# Side-chain changes in a minibinder for mitochondrial division protein 1

The target was mitochondrial division protein 1 from Pezizomycotina.

Target sequence: MRAVTSTLEGHTDGVRAVAFSPDGKLVASASDDSTVRLWEAETGAHRSTLEGHTDWVSAVAFSPDGKLVASASDDSTVRLWEAETGAHRSTLEGHTDWVSAVAFSPDGKLVASASRDSTVRLWEAETGAHRSTLEGHTDWVSAVAFSPDGKLAETGAHRSTLEGHTGRVSAVAFSPDGKLVQTNHVPLPSHIFVKDQWISIGQQRLIWLPPEYRPTCSAVNKQMVCLGHSSGRTSLFKLDVL

Starting binder sequence: MSRERTITVTVPKNPTREQLIAAVLAKIPEEDRAEVERILREFPMDEPGRKYFLGGGIFMYWDKTIITITIQR

A model of the two together, with the target as the first chain:
């Protein structure tokens, strides 16, 4: 197995989230420096710095067609940006506390945002118009995702502190076949993942990562792995497996 | 970044950590030796046949008596 690595430097504070564009050509990184940066995945070249947020950027996502980037921030907003140019499109205002997660619907028409204000908001991706607010949670909403058929899934701390303050809200996602996956499930052998200082596929450990290269966040696209670090660095690995 | 070097080194069967460190450090650029040595003092020697990232575009593959070092720059 051969691996190629690149280091993406530019952020001046920790990286909180990373994401690949659907075609795998771009990487977005969200940072405590209040910016999102866009990078070319193949070369590691810097493309754009997306400025406008006034506090930590906690989440970032690409639209399914790769044309838009959404970012969620502790400044209580979501921002939409053009992926190609880095141009700002809209600021989605309405949340009253930190926005911790953001996702696009599979058809690209909606954006969902989750906030410590205990709501999820839905917005039109094209116009930025607010569509609805989903209430009923009793605590922070920390994650959102859409199923492949467009249904919204979310997690939050509902009275969350049940068993002695040990319940922690985890990330949720949908597998390619549409099944809901929670972080308490062991990663499946069908894809590359990062766990316990190892980049792995299935039960096979591929690359050991030394402590100073342990990620705070990660993303995988086909044979590419992106790691965000608390230093502000981002690492890209391209793996020649199979 | 378009350049890659691969260096193969032979070590004794079941080498000590110090033997492994010495073998690797002798083959890498002097400017990388401090970071690589620090990393090699922490890596899990009970997992042979794996690839280990040593920072600076340097990878180590170690299996029994063969160490393969890949340097990318």
């Amino acid at each position: 197995m051969r691996a190629v690595t690149s280091t993406l430097e530019g952020h001046t504070d920790g990286v909180r989230a990373v994401a690949f564009s659907p075609d795998g050509k771009l990487v977005a990184s969200a940072s405590d420096d209040s910016t999102v940066r866009l990078w070319e995945a193949e070369t590691g070249a810097h493309r754009s710095t997306l400025e406008g947020h006034t506090d930590w950027v906690s989440a970032v996502a690409f639209s399914p067609d790769g044309k838009l980037v959404a970012s969620a921030s502790d400044d209580s907003t979501v921002r939409l940006w053009e992926a190609e140019t880095g141009a700002h499109r809209s600021t989605l205002e309405g949340h009253t506390d930190w926005v911790s997660a953001v996702a696009f619907s599979p058809d690209g028409k909606l954006v969902a945002s989750a906030s410590r204000d205990s709501t999820v908001r839905l917005w039109e991706a094209e116009t930025g118009a607010h569509r609805s607010t989903l209430e009923g949670h009793t605590d922070w909403v920390s994650a959102v995702a859409f199923s492949p058929d467009g249904k919204l899934a979310e997690t939050g701390a509902h009275r969350s502190t049940l068993e002695g303050h040990t319940g922690r809200v985890s990330a949720v996602a949908f597998s390619p076949d549409g099944k809901l996956v929670q972080t308490n499930h062991v990663p499946l052998p069908s894809h590359i993942f990062v766990k316990d200082q190892w980049i792995s596929i299935g039960q096979q450990r591929l690359i050991w990562l030394p402590p100073e290269y342990r990620p705070t966040c990660s993303a995988v696209n086909k044979q590419m792995v992106c790691l965000g670090h608390s230093s502000g660095r981002t690492s890209l690995f391209k793996l020649d497996v199979l | 970044m378009s350049r890659e070097r691969t260096i193969t080194v032979t070590v004794p069967k079941n080498p000590t950590r110090e033997q492994l460190i010495a073998a690797v450090l002798a083959k890498i650029p002097e400017e990388d030796r401090a970071e690589v040595e620090r990393i090699l003092r922490e890596f899990p020697m009970d997992e042979p046949g794996r690839k280990y990232f040593l920072g600076g575009g340097i990878f180590m593959y170690w299996d029994k008596t063969i160490i393969t070092i890949t340097i990318q720059r």

All structures and effects on binding described here were predicted by computation, not measured.

## The binder's second strand and the preceding loop

The first variant changed binder Arg50 to Lys and Lys51 to Ile, both in the second strand, and predicted binding improved. Lys50 kept the contact with target Trp198 and also lay against target Arg205, hydrogen bonding to its backbone. Ile51 gave up a hydrogen bond to target Met1 but gained a nonpolar contact with target Ile207 and backbone pairing with Leu206. Either change could have been responsible, and both entered the baseline, the best design so far.

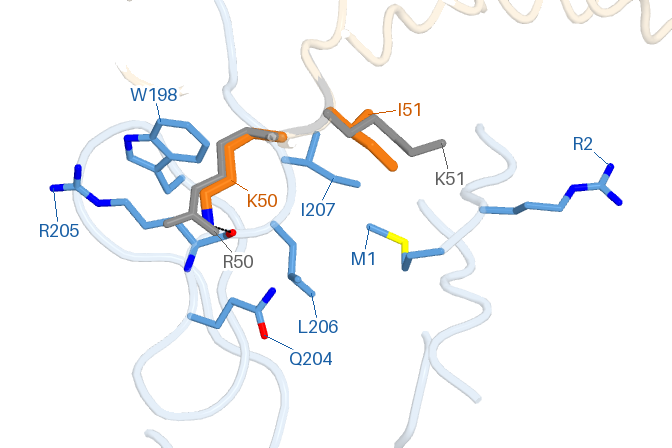
Binder Arg50 to Lys and Lys51 to Ile near target Met1, Trp198, Arg205, Leu206 and Ile207, with old side chains gray, new ones orange and target residues blue. Only one of the repeated predictions is pictured each time, with dashes for its possible hydrogen bonds; the text goes by what most predictions agree on, which may be fewer bonds.

In the preceding loop, changing Pro44 to Ala and Glu47 to Thr was disfavored by the calculation. Alanine lost proline's contact with target Trp208, while threonine stayed against target Trp198 but could not replace the salt bridge to target Arg205. The cost of each loss could not be separated, and neither change was kept.

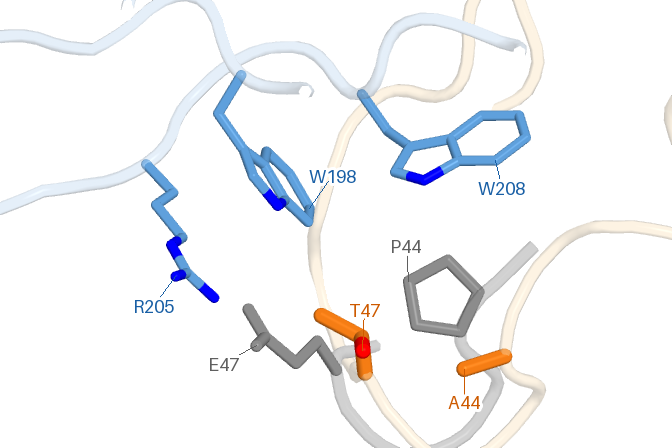
Binder Pro44 to Ala and Glu47 to Thr, with target Trp198, Arg205 and Trp208.

When binder Ile51 was changed to Pro, computed binding went down. Proline still touched target Met1 and Ile207, but the backbone hydrogen bond to target Leu206 disappeared, and some contacts shifted elsewhere. Proline has no amide hydrogen to donate, which probably made it a poor fit for this strand pairing. Ile51 stayed.

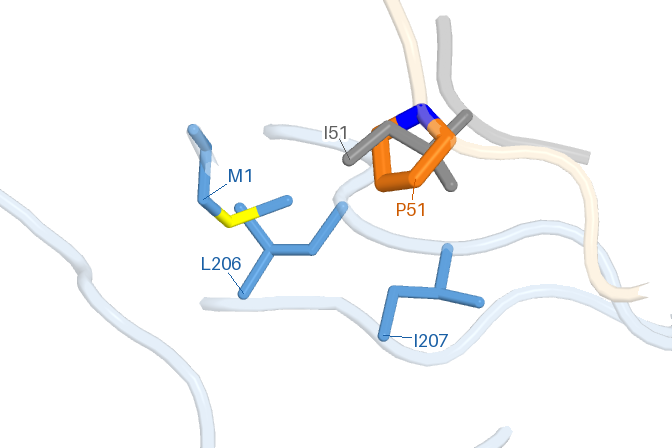
Binder Ile51 to Pro beside target Met1, Leu206 and Ile207.

Changing Pro44 to Val in the binder's loop had a negative predicted effect. Like alanine, valine made no lasting contact with target Trp208, and binder Glu35 also lost its hydrogen bond to target Tyr213. The proline ring may have both shaped the loop and offered a surface to the tryptophan. It was retained.

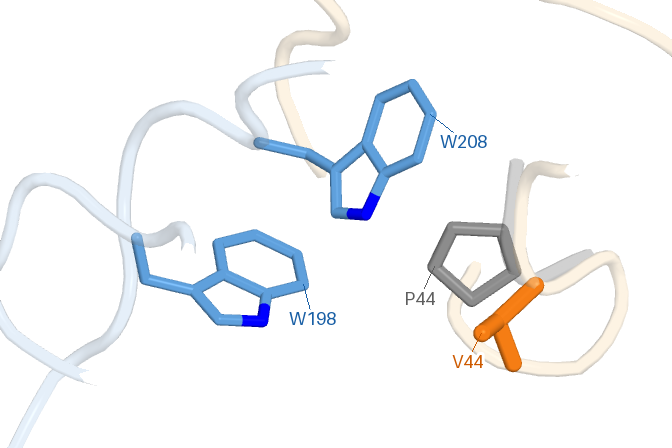
Binder Pro44 to Val near target Trp198 and Trp208.

## The binder's strands and second helix

With Tyr61 changed to His in the binder's third strand, predicted binding was essentially unchanged. Neither ring engaged the target steadily. The hydrogen bond from binder Glu35 to target Tyr213 was lost here too, suggesting that it mattered little by itself. The baseline stood.

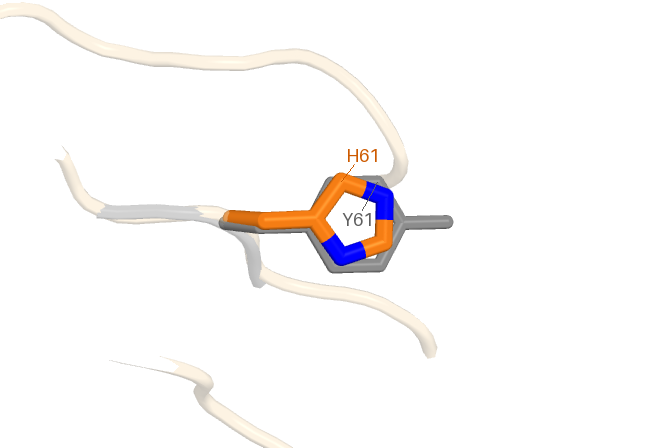
Binder Tyr61 to His, with no target residue near enough to be drawn.

Arg38 to Lys, in the binder's second helix, was neither favored nor disfavored by the calculation. Lysine preserved the positive charge but not the salt bridge to target Glu212, and the Glu35 hydrogen bond again disappeared. The bridge thus seemed dispensable, as ion pairs exposed to water often are. Arg38 remained in the baseline.

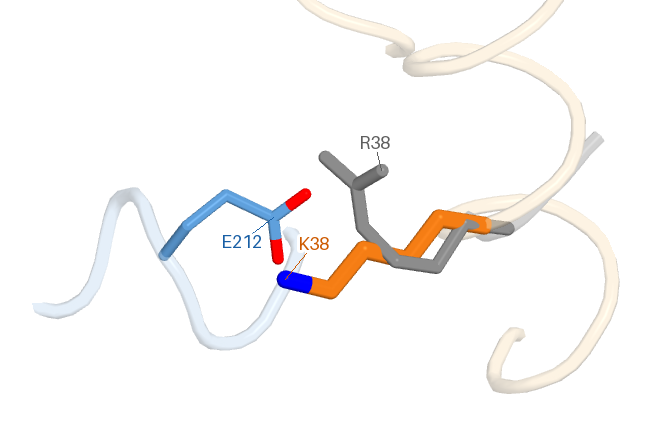
Binder Arg38 to Lys opposite target Glu212.

The next variant combined Glu47 to Tyr with Ile51 to Tyr, and computed binding went down sharply. Binder Tyr47 still met target Trp198 but replaced the salt bridge to target Arg205 with a hydrogen bond. Tyr51 preserved the strand pairing and the contacts with target Met1 and Ile207, even adding a hydrogen bond to the Met1 backbone. The lost charge or the bulk of the rings may have been costly, although the contacts did not explain so large a drop. Both changes were discarded.

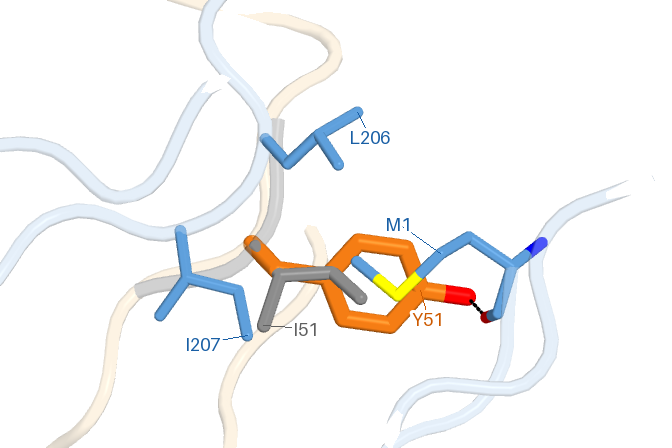
Binder Ile51 to Tyr among target Met1, Leu206 and Ile207.

Shortening Ile67 to Val in the binder's fourth strand left predicted binding about the same. Neither residue had a stable contact with the target. Elsewhere, binder Glu42 left target Pro211 and lay near the like charge of target Glu212, at no evident cost. The change was not adopted.

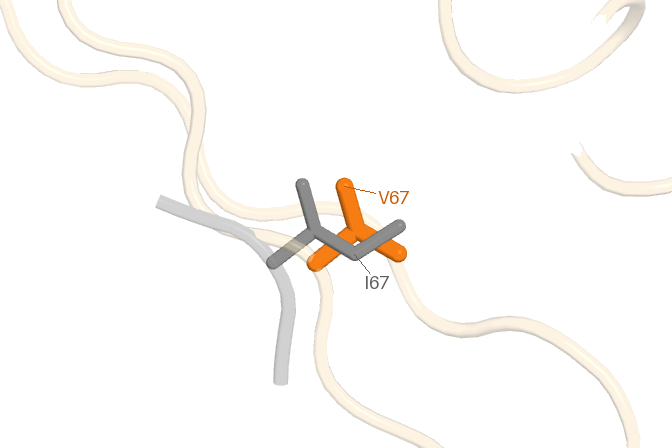
Binder Ile67 to Val, with no target residue close enough to show.

Glu42 to Gln and Phe43 to Asn, where the binder's second helix runs into the loop, were together expected to reduce affinity greatly. Gln42 still touched target Pro211 and Asn43 still reached target Trp208, but binder Pro44 lost its hold on that tryptophan and Glu35 its hydrogen bond to target Tyr213. A small polar amide was plausibly a poor substitute for a phenyl ring against tryptophan, though the paired changes left the cause uncertain. Neither was carried forward.

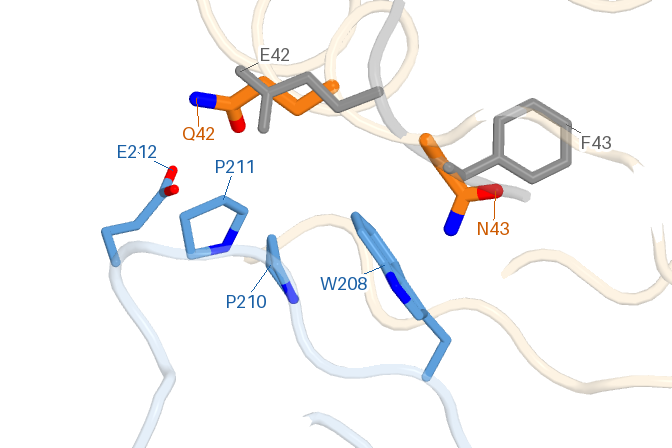
Binder Glu42 to Gln and Phe43 to Asn, with target Trp208, Pro210, Pro211 and Glu212.

Changing Phe59 to Val in the binder's third strand was favored by the calculation. Phenylalanine had touched target Ala3, Thr5 and Phe237, whereas valine reached only Thr5, and binder Gln72 lost its hydrogen bonds to the target backbone. In exchange, binder Glu35 settled against target Tyr213 and formed a salt bridge with target Arg233, while binder Ile51 reached target Arg2. The smaller side chain may have let the binder seat itself better overall. Val59 joined the baseline.

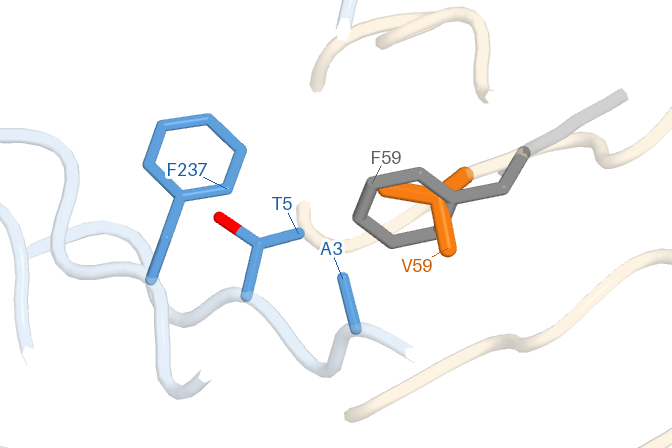
Binder Phe59 to Val facing target Ala3, Thr5 and Phe237.

On this new baseline, binder Tyr61 was again changed to His, and the predicted effect was neutral. As before, neither side chain made a persistent contact with the target, and tyrosine stayed.

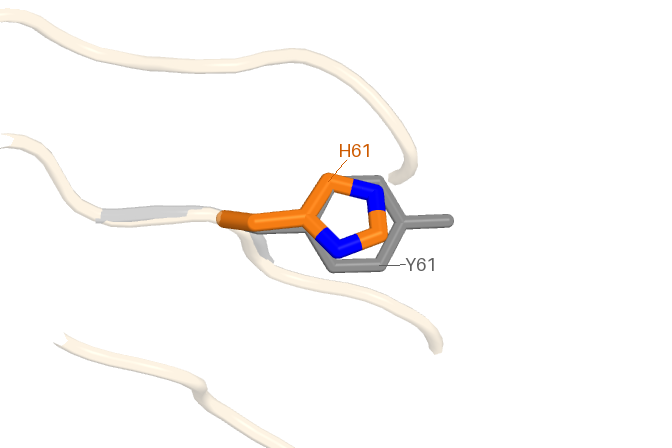
Binder Tyr61 to His, with no target residue within drawing distance.

Computed binding held roughly level when Glu42 in the binder's second helix was changed to His. Histidine kept the contact with target Pro211, added one with Trp208, and replaced a like-charge approach to target Glu212 with a hydrogen bond. Meanwhile, binder Arg38 lost its salt bridge to Glu212. The attractive local chemistry brought no net gain, so Glu42 remained.

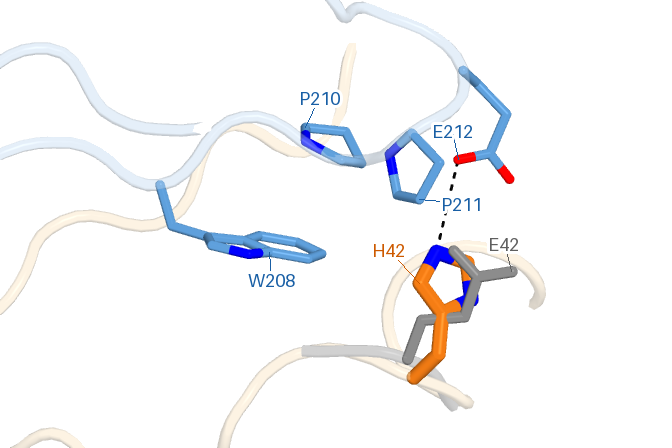
Binder Glu42 to His near target Trp208, Pro210, Pro211 and Glu212.

In the same helix, Ile39 to Met was strongly disfavored by the calculation. Isoleucine had rested against target Trp208 and Pro210; methionine kept Pro210 but exchanged the tryptophan for target Glu212 and Tyr213. Binder Glu35, Phe53 and Val59 lost contacts, while Glu42 and Pro44 gained others. The compact, branched isoleucine probably positioned the helix in a way that a longer, flexible chain could not, and it was kept.

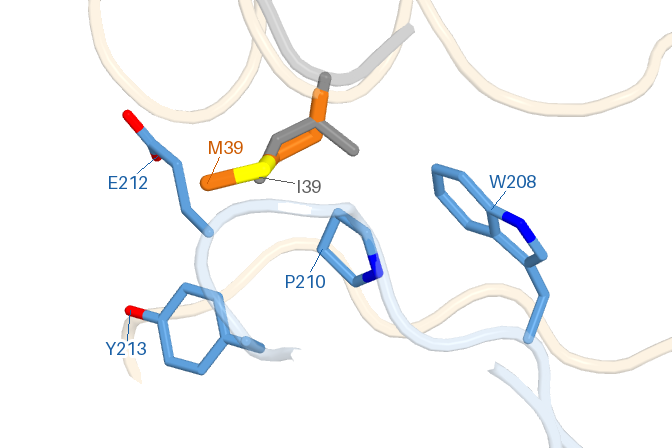
Binder Ile39 to Met against target Trp208, Pro210, Glu212 and Tyr213.

## Along the target's strands

Changing binder Lys50 to Asn reduced predicted binding. Asparagine still touched target Trp198 but neither lay along target Arg205 nor hydrogen bonded to its backbone. It was probably too short to span both residues from the second strand, and the baseline kept lysine.

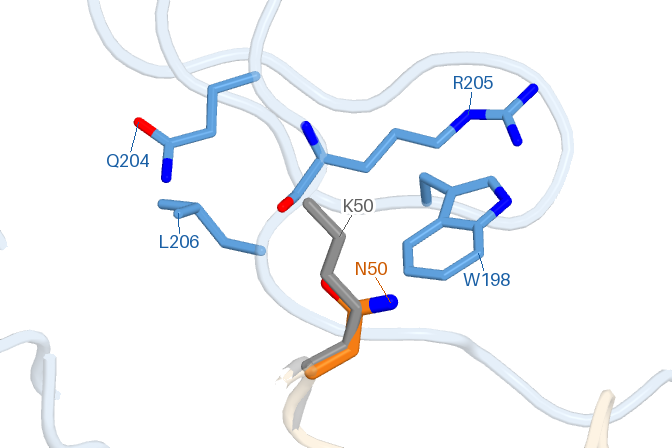
Binder Lys50 to Asn with target Trp198, Gln204, Arg205 and Leu206.

Gln72 to Asn, in the binder's fourth strand, was expected to enhance affinity. In the baseline, glutamine only rested against target Val4. Asparagine kept that contact and added hydrogen bonds to the backbone of target Thr5 and to Ser6. The shorter side chain apparently placed its amide at a better distance from this target strand, and Asn72 was carried forward.

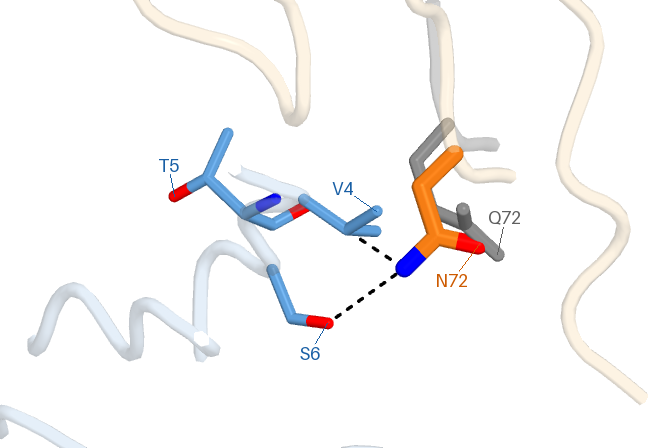
Binder Gln72 to Asn alongside target Val4, Thr5 and Ser6.

Changing binder Ile51 back to Lys had a large negative predicted effect. Lysine preserved the backbone pairing and the contacts with target Met1, Arg2 and Ile207, and it added a contact with Ala3 and a hydrogen bond to the Met1 backbone. The likely cost was placing a charge among largely nonpolar neighbors. This single change supported a role for Ile51 in the first variant's gain, and isoleucine was retained.

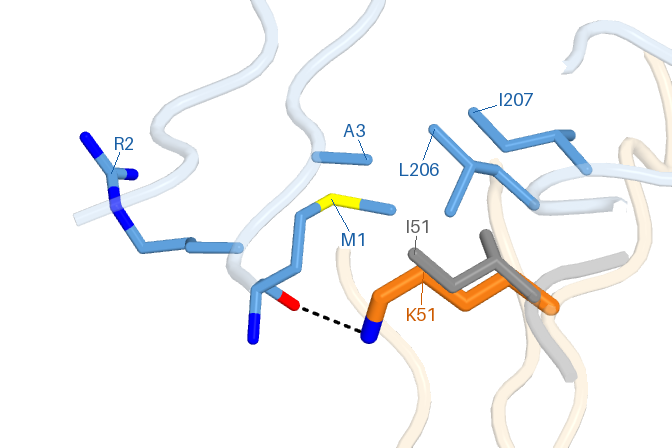
Binder Ile51 to Lys among target Met1, Arg2, Ala3, Leu206 and Ile207.

Thr6 to Gln, in the binder's first strand, made no appreciable difference to computed binding. Both side chains only grazed target Arg2, so the extra length added no firm interaction. The baseline was left as it was.

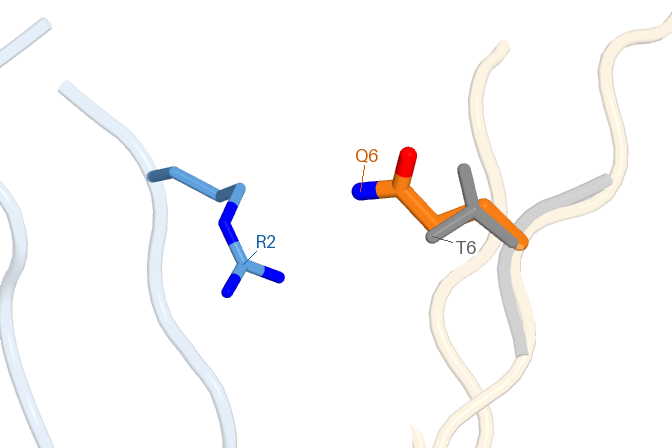
Binder Thr6 to Gln near target Arg2.

When Ile51 to Asn was combined with Tyr52 to Pro in the binder's second strand, predicted binding was greatly reduced. Asn51 lost the contact with target Ile207 and the backbone pairing with Leu206, although its side chain hydrogen bonded there instead. Pro52 only brushed target Trp208, where tyrosine had rested. Binder Glu47 and Lys50 also left target Trp198, and Glu35 lost its salt bridge to target Arg233. Together the changes probably distorted the strand and removed nonpolar surface, and neither was kept.

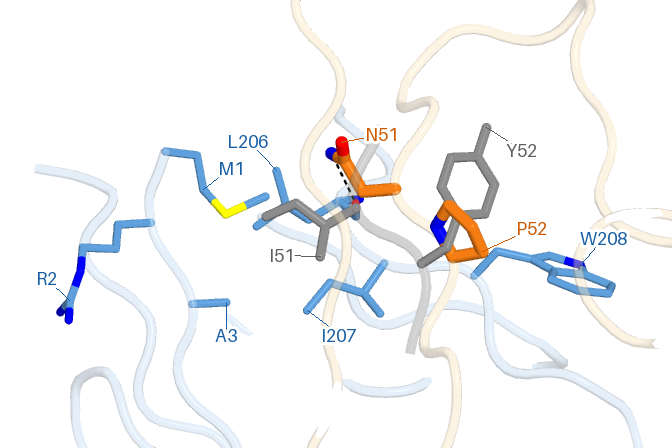
Binder Ile51 to Asn and Tyr52 to Pro, with target Met1, Leu206, Ile207 and Trp208.

## The interface as a whole

The best design carried Arg50 to Lys, Lys51 to Ile, Phe59 to Val and Gln72 to Asn. Its predicted binding was greatly improved over the start, and its interface was modelled with confidence.

Final binder sequence: MSRERTITVTVPKNPTREQLIAAVLAKIPEEDRAEVERILREFPMDEPGKIYFLGGGIVMYWDKTIITITINR

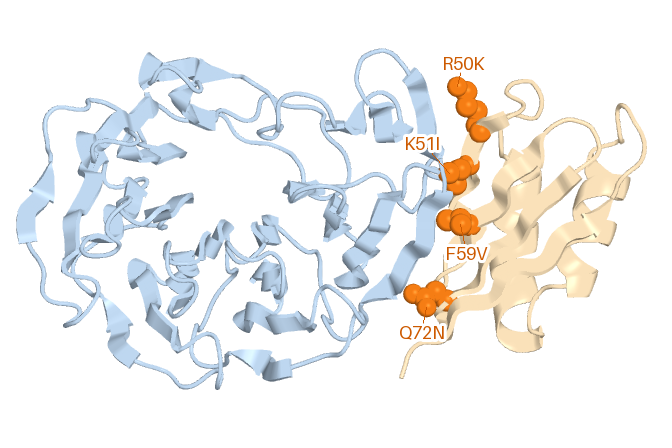
The final complex, with the target pale blue, the binder pale orange and side chains that differ from the start as orange spheres.

The predictions favored a binder strand paired with the backbone of target Leu206 and Trp208, with a branched, nonpolar isoleucine at binder position 51 against target Met1 and Ile207. They favored keeping binder Ile39 and Pro44 around target Trp208. The binder's aromatic Phe43 and Tyr52 also met that ring, though each was changed only alongside a neighbor, and Phe53 made broad contacts but was never varied. Elsewhere on the binder, the calculation preferred long lysine to asparagine at position 50, small valine to phenylalanine at 59, and a short amide at 72 for target Thr5 and Ser6. Evidence for an acid at binder position 47, opposite target Arg205, came only from paired changes.

The changes to avoid, according to the predictions, were proline in the pairing strand, lysine at position 51, and replacements that withdrew nonpolar contact from target Trp208. The single changes tried at binder positions 6, 38, 42, 61 and 67 had little predicted effect.